The starting design was an 88-residue helical minibinder directed at a DUF6985 domain-containing protein from Bacillales.

Target: MKKINHELFGEIVHDLYWSGQQKITIFGQEKMVSLTIDGEEADLIPKVQEEAYRKFITDINKLTKEAEQAIFEYYKEEYMEYRDMVGDESADKIAPFIKTIQELGKLVEPVGLSILPDFEDGIRRVGLIFNCTWEEDGVGVKFENEQVVEVGYQDIVI

Starting design: MKEEEEEEEELEELLNYALKRLKLRAEYTKNKELQEEIYELVEQVQSAESVEEVLELEEKYRELKRKYKIPDDVDDIFDVLKEKLSSS

Modelled complex:
Amino acid sequence: MKKINHELFGEIVHDLYWSGQQKITIFGQEKMVSLTIDGEEADLIPKVQEEAYRKFITDINKLTKEAEQAIFEYYKEEYMEYRDMVGDESADKIAPFIKTIQELGKLVEPVGLSILPDFEDGIRRVGLIFNCTWEEDGVGVKFENEQVVEVGYQDIVI
Amino acid sequence: MKEEEEEEEELEELLNYALKRLKLRAEYTKNKELQEEIYELVEQVQSAESVEEVLELEEKYRELKRKYKIPDDVDDIFDVLKEKLSSS
């Protein structure tokens, strides 16, 4: 395992991909999450990945608010199906009806910030990764060029 | 000789992709038992010295899959690896 101190990412370790730590604030709570950066040990981290991270961190307050709203809309579309699957008493704990993003914050937990592969097309790709109460496959929010483009399971951003 | 070397590189790339996917899944799961078992499997595959050892570890992966009901997105990679090994 190769360990380096990167000027932008801090201390990162390579084992199949680069791993580090990142502090983020979302749903009104500050948390240390995993930072992952796709790439091979022998390669330099591409400038598009560095810019993806830099721009994301620069605008993090705006982008995390957009993620909150996007997950909220996603949950409102999905939660009734999850309620049907778990039964009446569990439904109110696992997939409650909610009206506000603050209530959603009790159902999700941020666990990762992912700098996705450089596909050599100039697009900056970043993911936020969450565990949640209603789905074992969690929630992922995918950004392209600092805009939310997809909300789905965690696997869309790993 | 060149064909054999290219085939080995392709197999290694496929294996590394599968291991990357498994490790990322383990990194983000809230199931600590699953996480530990996947990390152990990844390490065992990375330290394997032969194709036979990798195929034996596939059986361990399938036991984990049944126990934790892991989705199929990585199974296909092991199936492709087995097919390539069978045809050589």

The binder lay against the target mainly through its first helix. Binder L19 and L24 rested on target L16 and Y17 respectively, while binder Y28 sat among target V111, G112, I129 and I158. Around them, binder K20 and K23 formed salt bridges with target D38 and D15. All structures and effects described here are a model's predictions, plausible but never measured.

## Round 1: K20R + K69R

K20R + K69R was expected to strengthen the complex, and this variant became the current lead. In the first helix, R20 kept the lysine's salt bridge to target D38 and added packing against target L16. Loop residue 69, previously without a steady contact, now paired with target D137 and lay against Y153 and D155. Arginine's broad, charged tip probably suits these acidic patches, though either mutation could have supplied the gain.

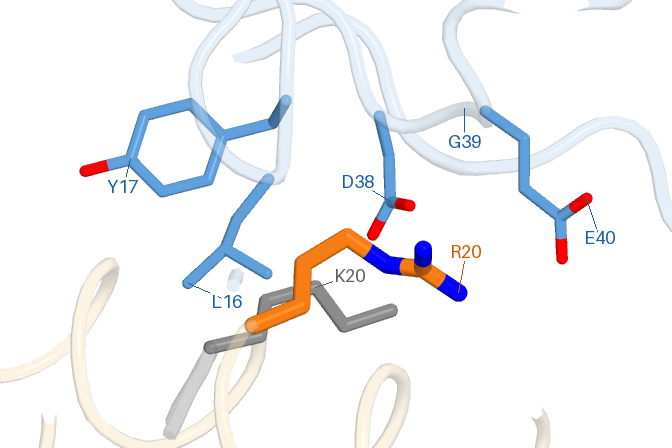
K20R beside target L16, Y17, D38, G39 and E40, with the old side chain gray, the new one orange and target residues blue. In every panel, a dashed line is a polar contact in that particular model; the text follows the consensus of the predictions, so the two can differ.

## Round 2: E33Q

For this binder, E33Q was predicted to be about neutral, so the lead stayed. Neither side chain at this second-helix position held a steady contact with the target, which may be why removing the charge mattered little.

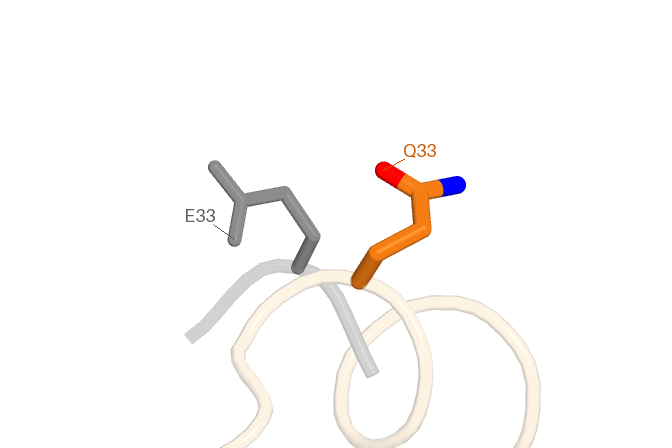
E33Q, with no target residue near enough to draw.

## Round 3: L24F + E27I

One would expect L24F + E27I to bind far more weakly than the current lead. F24 met the same target residues as the leucine: Y17, T36 and I158. I27 lost the glutamate's hydrogen bond to target Y17 and its contact with T36. A crowded ring, the missing polar group or both could be responsible.

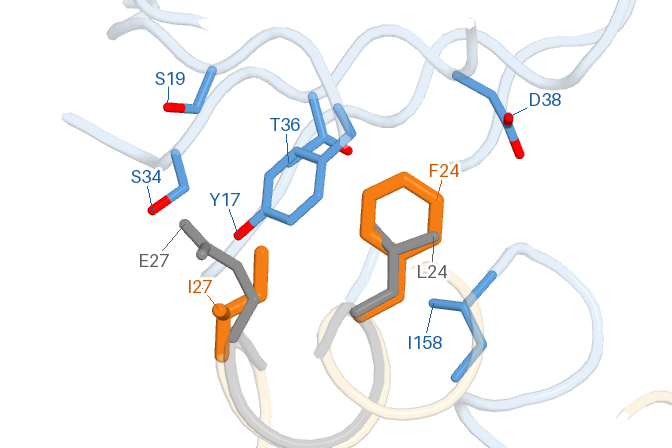
L24F + E27I near target Y17, S34, T36 and I158.

## Round 4: R20H + Y28R

With R20H + Y28R, the modelled interaction lost a great deal of strength, and the binder could not be placed reliably. Histidine is shorter than arginine and mostly uncharged, a poor partner for target D38. R28 would bring charge to the largely nonpolar patch that the tyrosine had covered. Either could have done the damage.

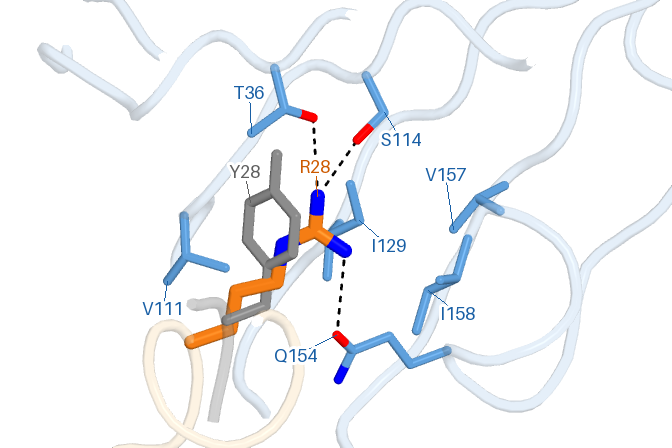
Y28R with target T36, V111, I129, Q154 and I158.

## Round 5: E27D + R69E

E27D + R69E underperformed the current lead in the predictions. The shorter D27 still hydrogen-bonded to target Y17 but gave up its packing there and on T36. E69 lost the salt bridge to target D137 and all steady contact, plausibly repelled by D137 and D155.

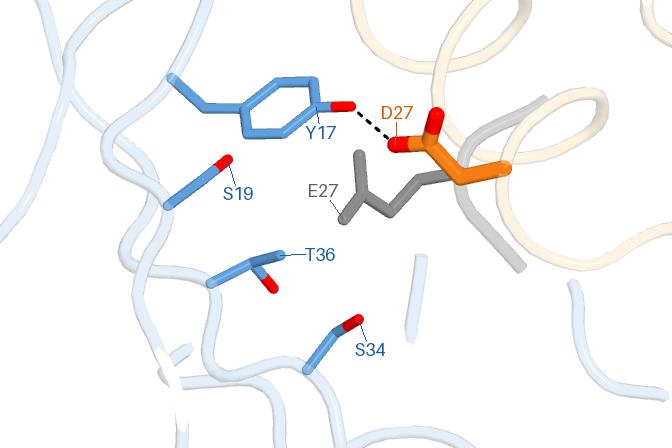
E27D near target Y17, S19, S34 and T36.

## Round 6: Y28F + R69K

Y28F + R69K was expected to leave the complex about as strong as before, and was not kept. Without the hydroxyl, F28 lost a hydrogen bond to target T36 but filled the same patch and also touched S34. K69 only grazed target D137, where arginine had formed a salt bridge. Both effects could have been small, or they could have cancelled.

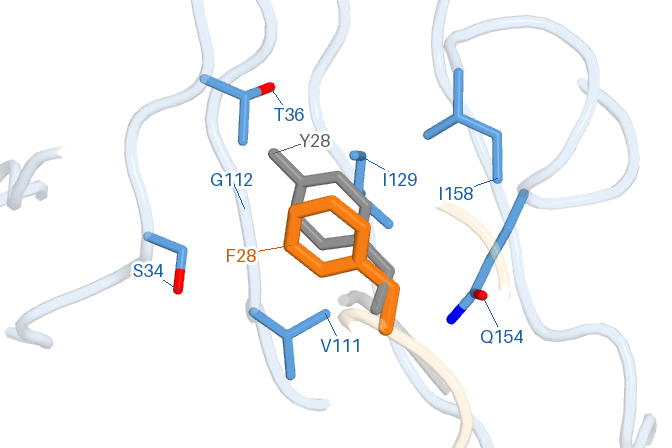
Y28F among target S34, T36, V111, G112, I129 and I158.

## Round 7: Y28F

On its own, Y28F helped predicted binding and gave a new lead. The ring stayed against target T36, V111, G112 and I129, and the residue's backbone hydrogen bond to target Q154 survived. This patch apparently prefers a plain hydrophobic ring to one with a hydroxyl. Since this variant retained R69, the lysine had probably offset the gain in round 6.

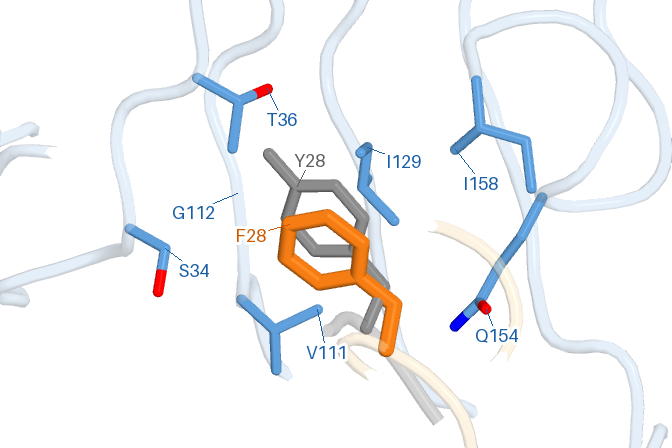
Y28F with target T36, V111, G112, I129 and Q154.

## Round 8: E13K + E27R + S47K

One would expect E13K + E27R + S47K to bind more tightly, and all three mutations were carried forward. E13 had only brushed target E40, whereas K13 lay against it and formed a salt bridge with target D43. R27 kept a hydrogen bond to target S34 but lost the one to Y17. Position 47 stayed clear of the target. Added positive charge likely suited the acidic surface, although no mutation can be singled out.

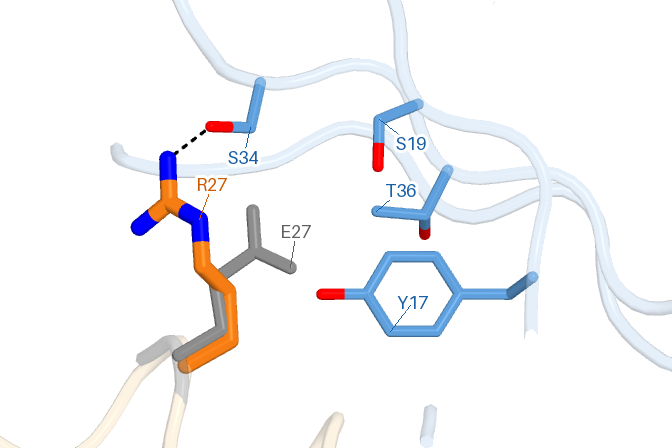
E27R beside target Y17, S19, S34 and T36.

## Round 9: T29N

The T29N interaction was computed to lose strength against the current lead. In the loop after the first helix, threonine had skimmed target Q154, and asparagine made only glancing contact with E136, D137 and Q154. Binder R25 lost its salt bridge to target D137, so the cost may have been indirect.

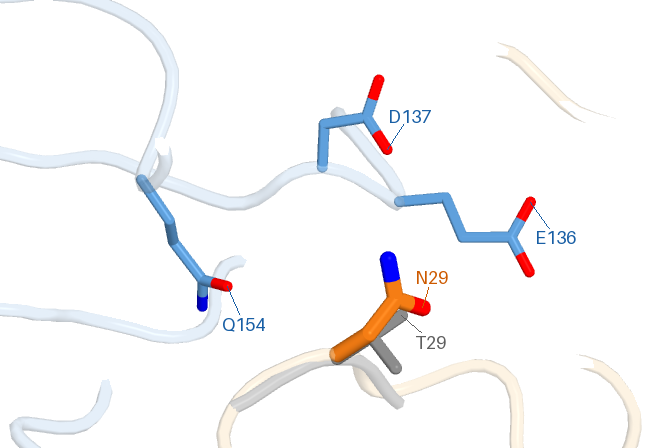
T29N near target E136, D137 and Q154.

## Round 10: L24F + R27V

L24F + R27V fell far short of the current lead in the model. F24 again kept the leucine's neighbors, while V27 lost the hydrogen bond to target S34 and hardly reached Y17. As in round 3, a larger residue 24 came with a nonpolar residue 27, so their effects could not be separated.

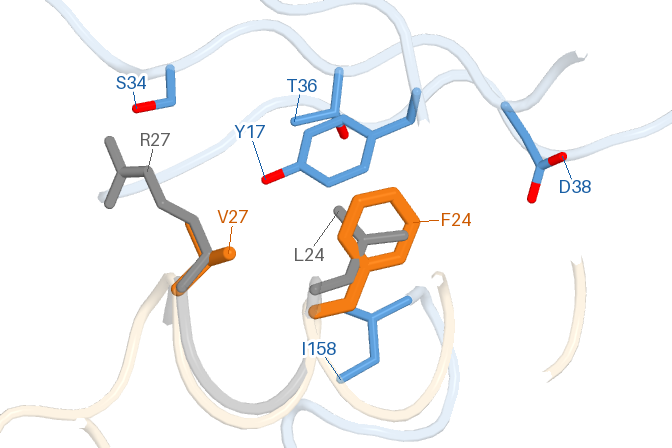
L24F + R27V with target Y17, S34, T36, D38 and I158.

## Round 11: E6K + L15V + K30Q

E6K + L15V + K30Q was expected to leave binding essentially unchanged, and the lead stayed. Binder positions 6 and 15 had no lasting target contact before or after. In the loop, Q30 still lay against target N131 but lost the lysine's hydrogen bond to the C132 backbone, apparently at little cost.

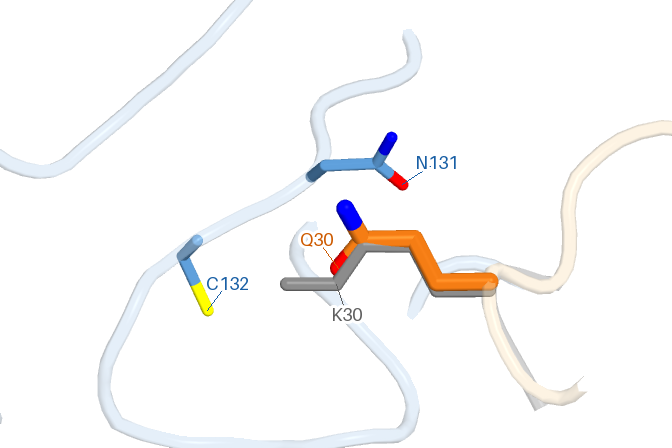
K30Q beside target N131 and C132.

## Round 12: R20M

R20M hindered predicted binding. Methionine preserved packing against target L16, Y17 and D38. However, it lost the arginine's salt bridges to target D38 and E40 and its hydrogen bonds to the L16 and G39 backbone. A long side chain was evidently not enough without the charged, hydrogen-donating tip.

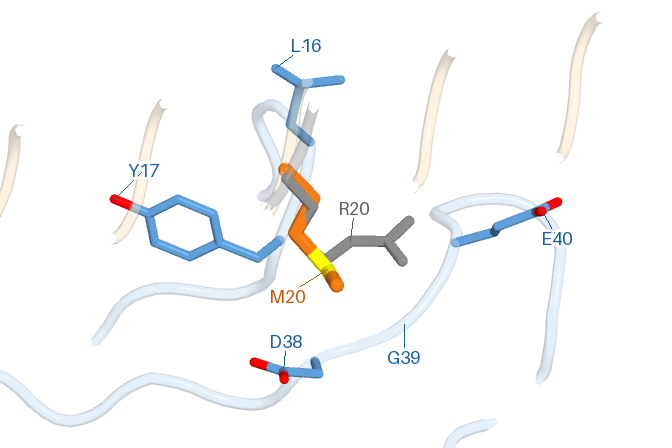
R20M among target L16, Y17, D38, G39 and E40.

## Round 13: Y17F + R20L + K23Y

One would expect Y17F + R20L + K23Y to bind much more weakly than the current lead. Binder residue 17 lost its contact with target P117. L20 and Y23 both rested on target L16 and Y17, but the salt bridges from position 20 to target D38 and E40, and from 23 to D15, were gone. Losing so much charge pairing probably contributed to the drop.

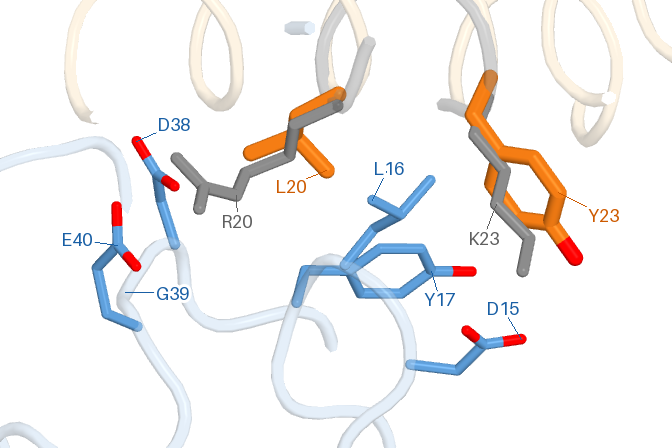
R20L + K23Y with target D15, L16, Y17, D38 and E40.

## Round 14: F28K

The modelled F28K interaction was far weaker than the lead's, with no dependable placement of the binder. Lysine replaced the ring that had covered target V111, G112 and I129 with a flexible, charged chain. This echoed round 4 and suggested that positive charge, useful elsewhere, does not suit this patch.

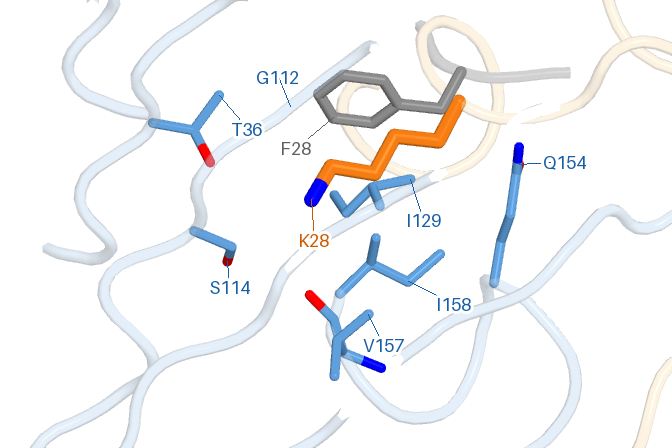
F28K laid onto the earlier design's pose, near target T36, G112, I129, Q154 and I158.

## Round 15: R25F + R69K

R25F + R69K underperformed the current lead in the predictions. F25, in the first helix, packed against target D137, Y153 and Q154 but could not replace the arginine's salt bridge to D137. K69 paired with target E135 instead of D137. That aspartate thus lost both its positive partners, a likely cost.

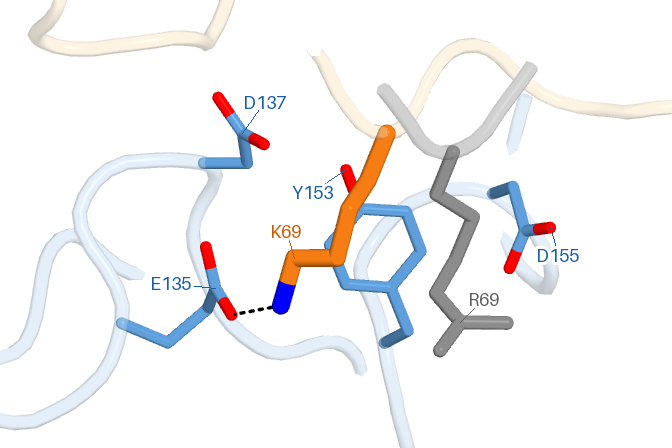
R69K near target E135, D137, Y153 and D155.

## Round 16: R21Q

R21Q was expected to weaken the complex. Glutamine kept the hydrogen bond to the backbone of target I158, but lost the packing on that residue and the salt bridge to target D38. The arginine's reach and charge both seem to have been useful.

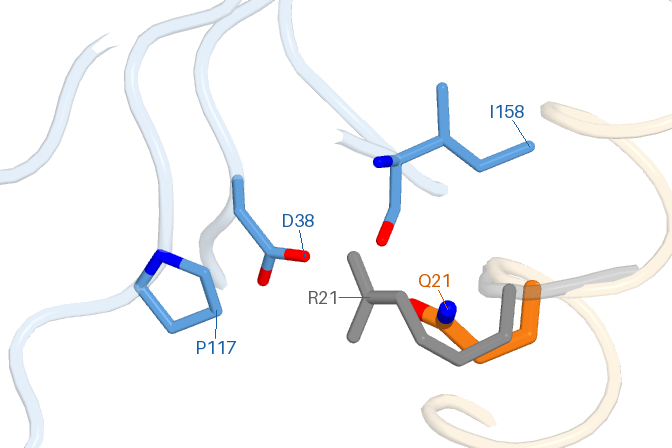
R21Q with target D38, P117 and I158.

## Round 17: R27S

For this binder, R27S hindered predicted binding. Serine lost the hydrogen bond to target S34 and made only faint contact with target Y17. Though polar, it was probably too short to span the gap.

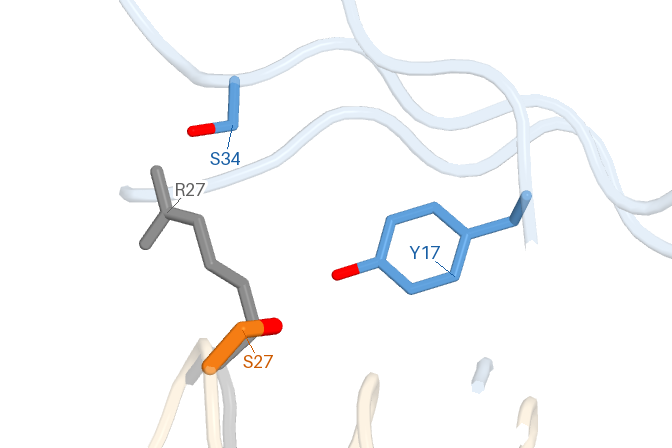
R27S beside target Y17 and S34.

## What the target wants

The best design was the lead from round 8, carrying E13K + K20R + E27R + Y28F + S47K + K69R. It was predicted to bind far better than the start, with a confidently modelled interface.

Final design: MKEEEEEEEELEKLLNYALRRLKLRARFTKNKELQEEIYELVEQVQKAESVEEVLELEEKYRELKRKYRIPDDVDDIFDVLKEKLSSS

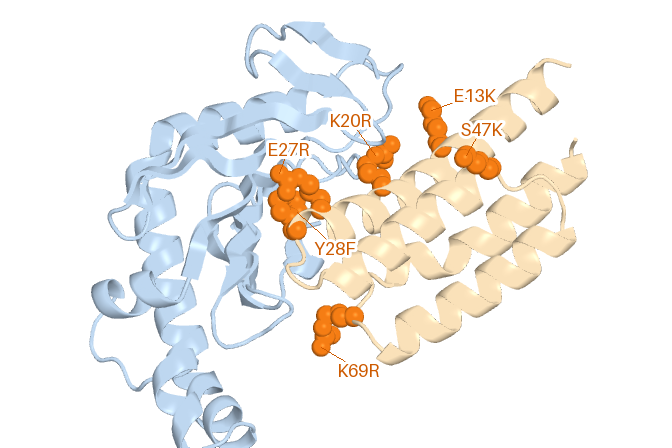
The final complex, with the target pale blue, the binder pale orange and side chains that differ from the start as orange spheres.

The predictions favor a hydrophobic center surrounded by positive charge. At the center, binder position 28 wants phenylalanine against target V111, G112 and I129, with L24 alongside on target Y17, T36 and I158. Position 27 does best with a long polar side chain that reaches target S34.

Around that center, the model favors arginine at binder positions 20 and 21, facing target D38, and at 25 and 69, facing target D137. Binder K13 and K23 add salt bridges to target D43 and D15, though neither was changed alone.

The predictions argue against charge at 28, uncharged residues at 20 or 21, a short side chain at 27 and asparagine at 29. From combined mutations, they also caution against an acid at 69 and against phenylalanine at 24 paired with a nonpolar residue at 27.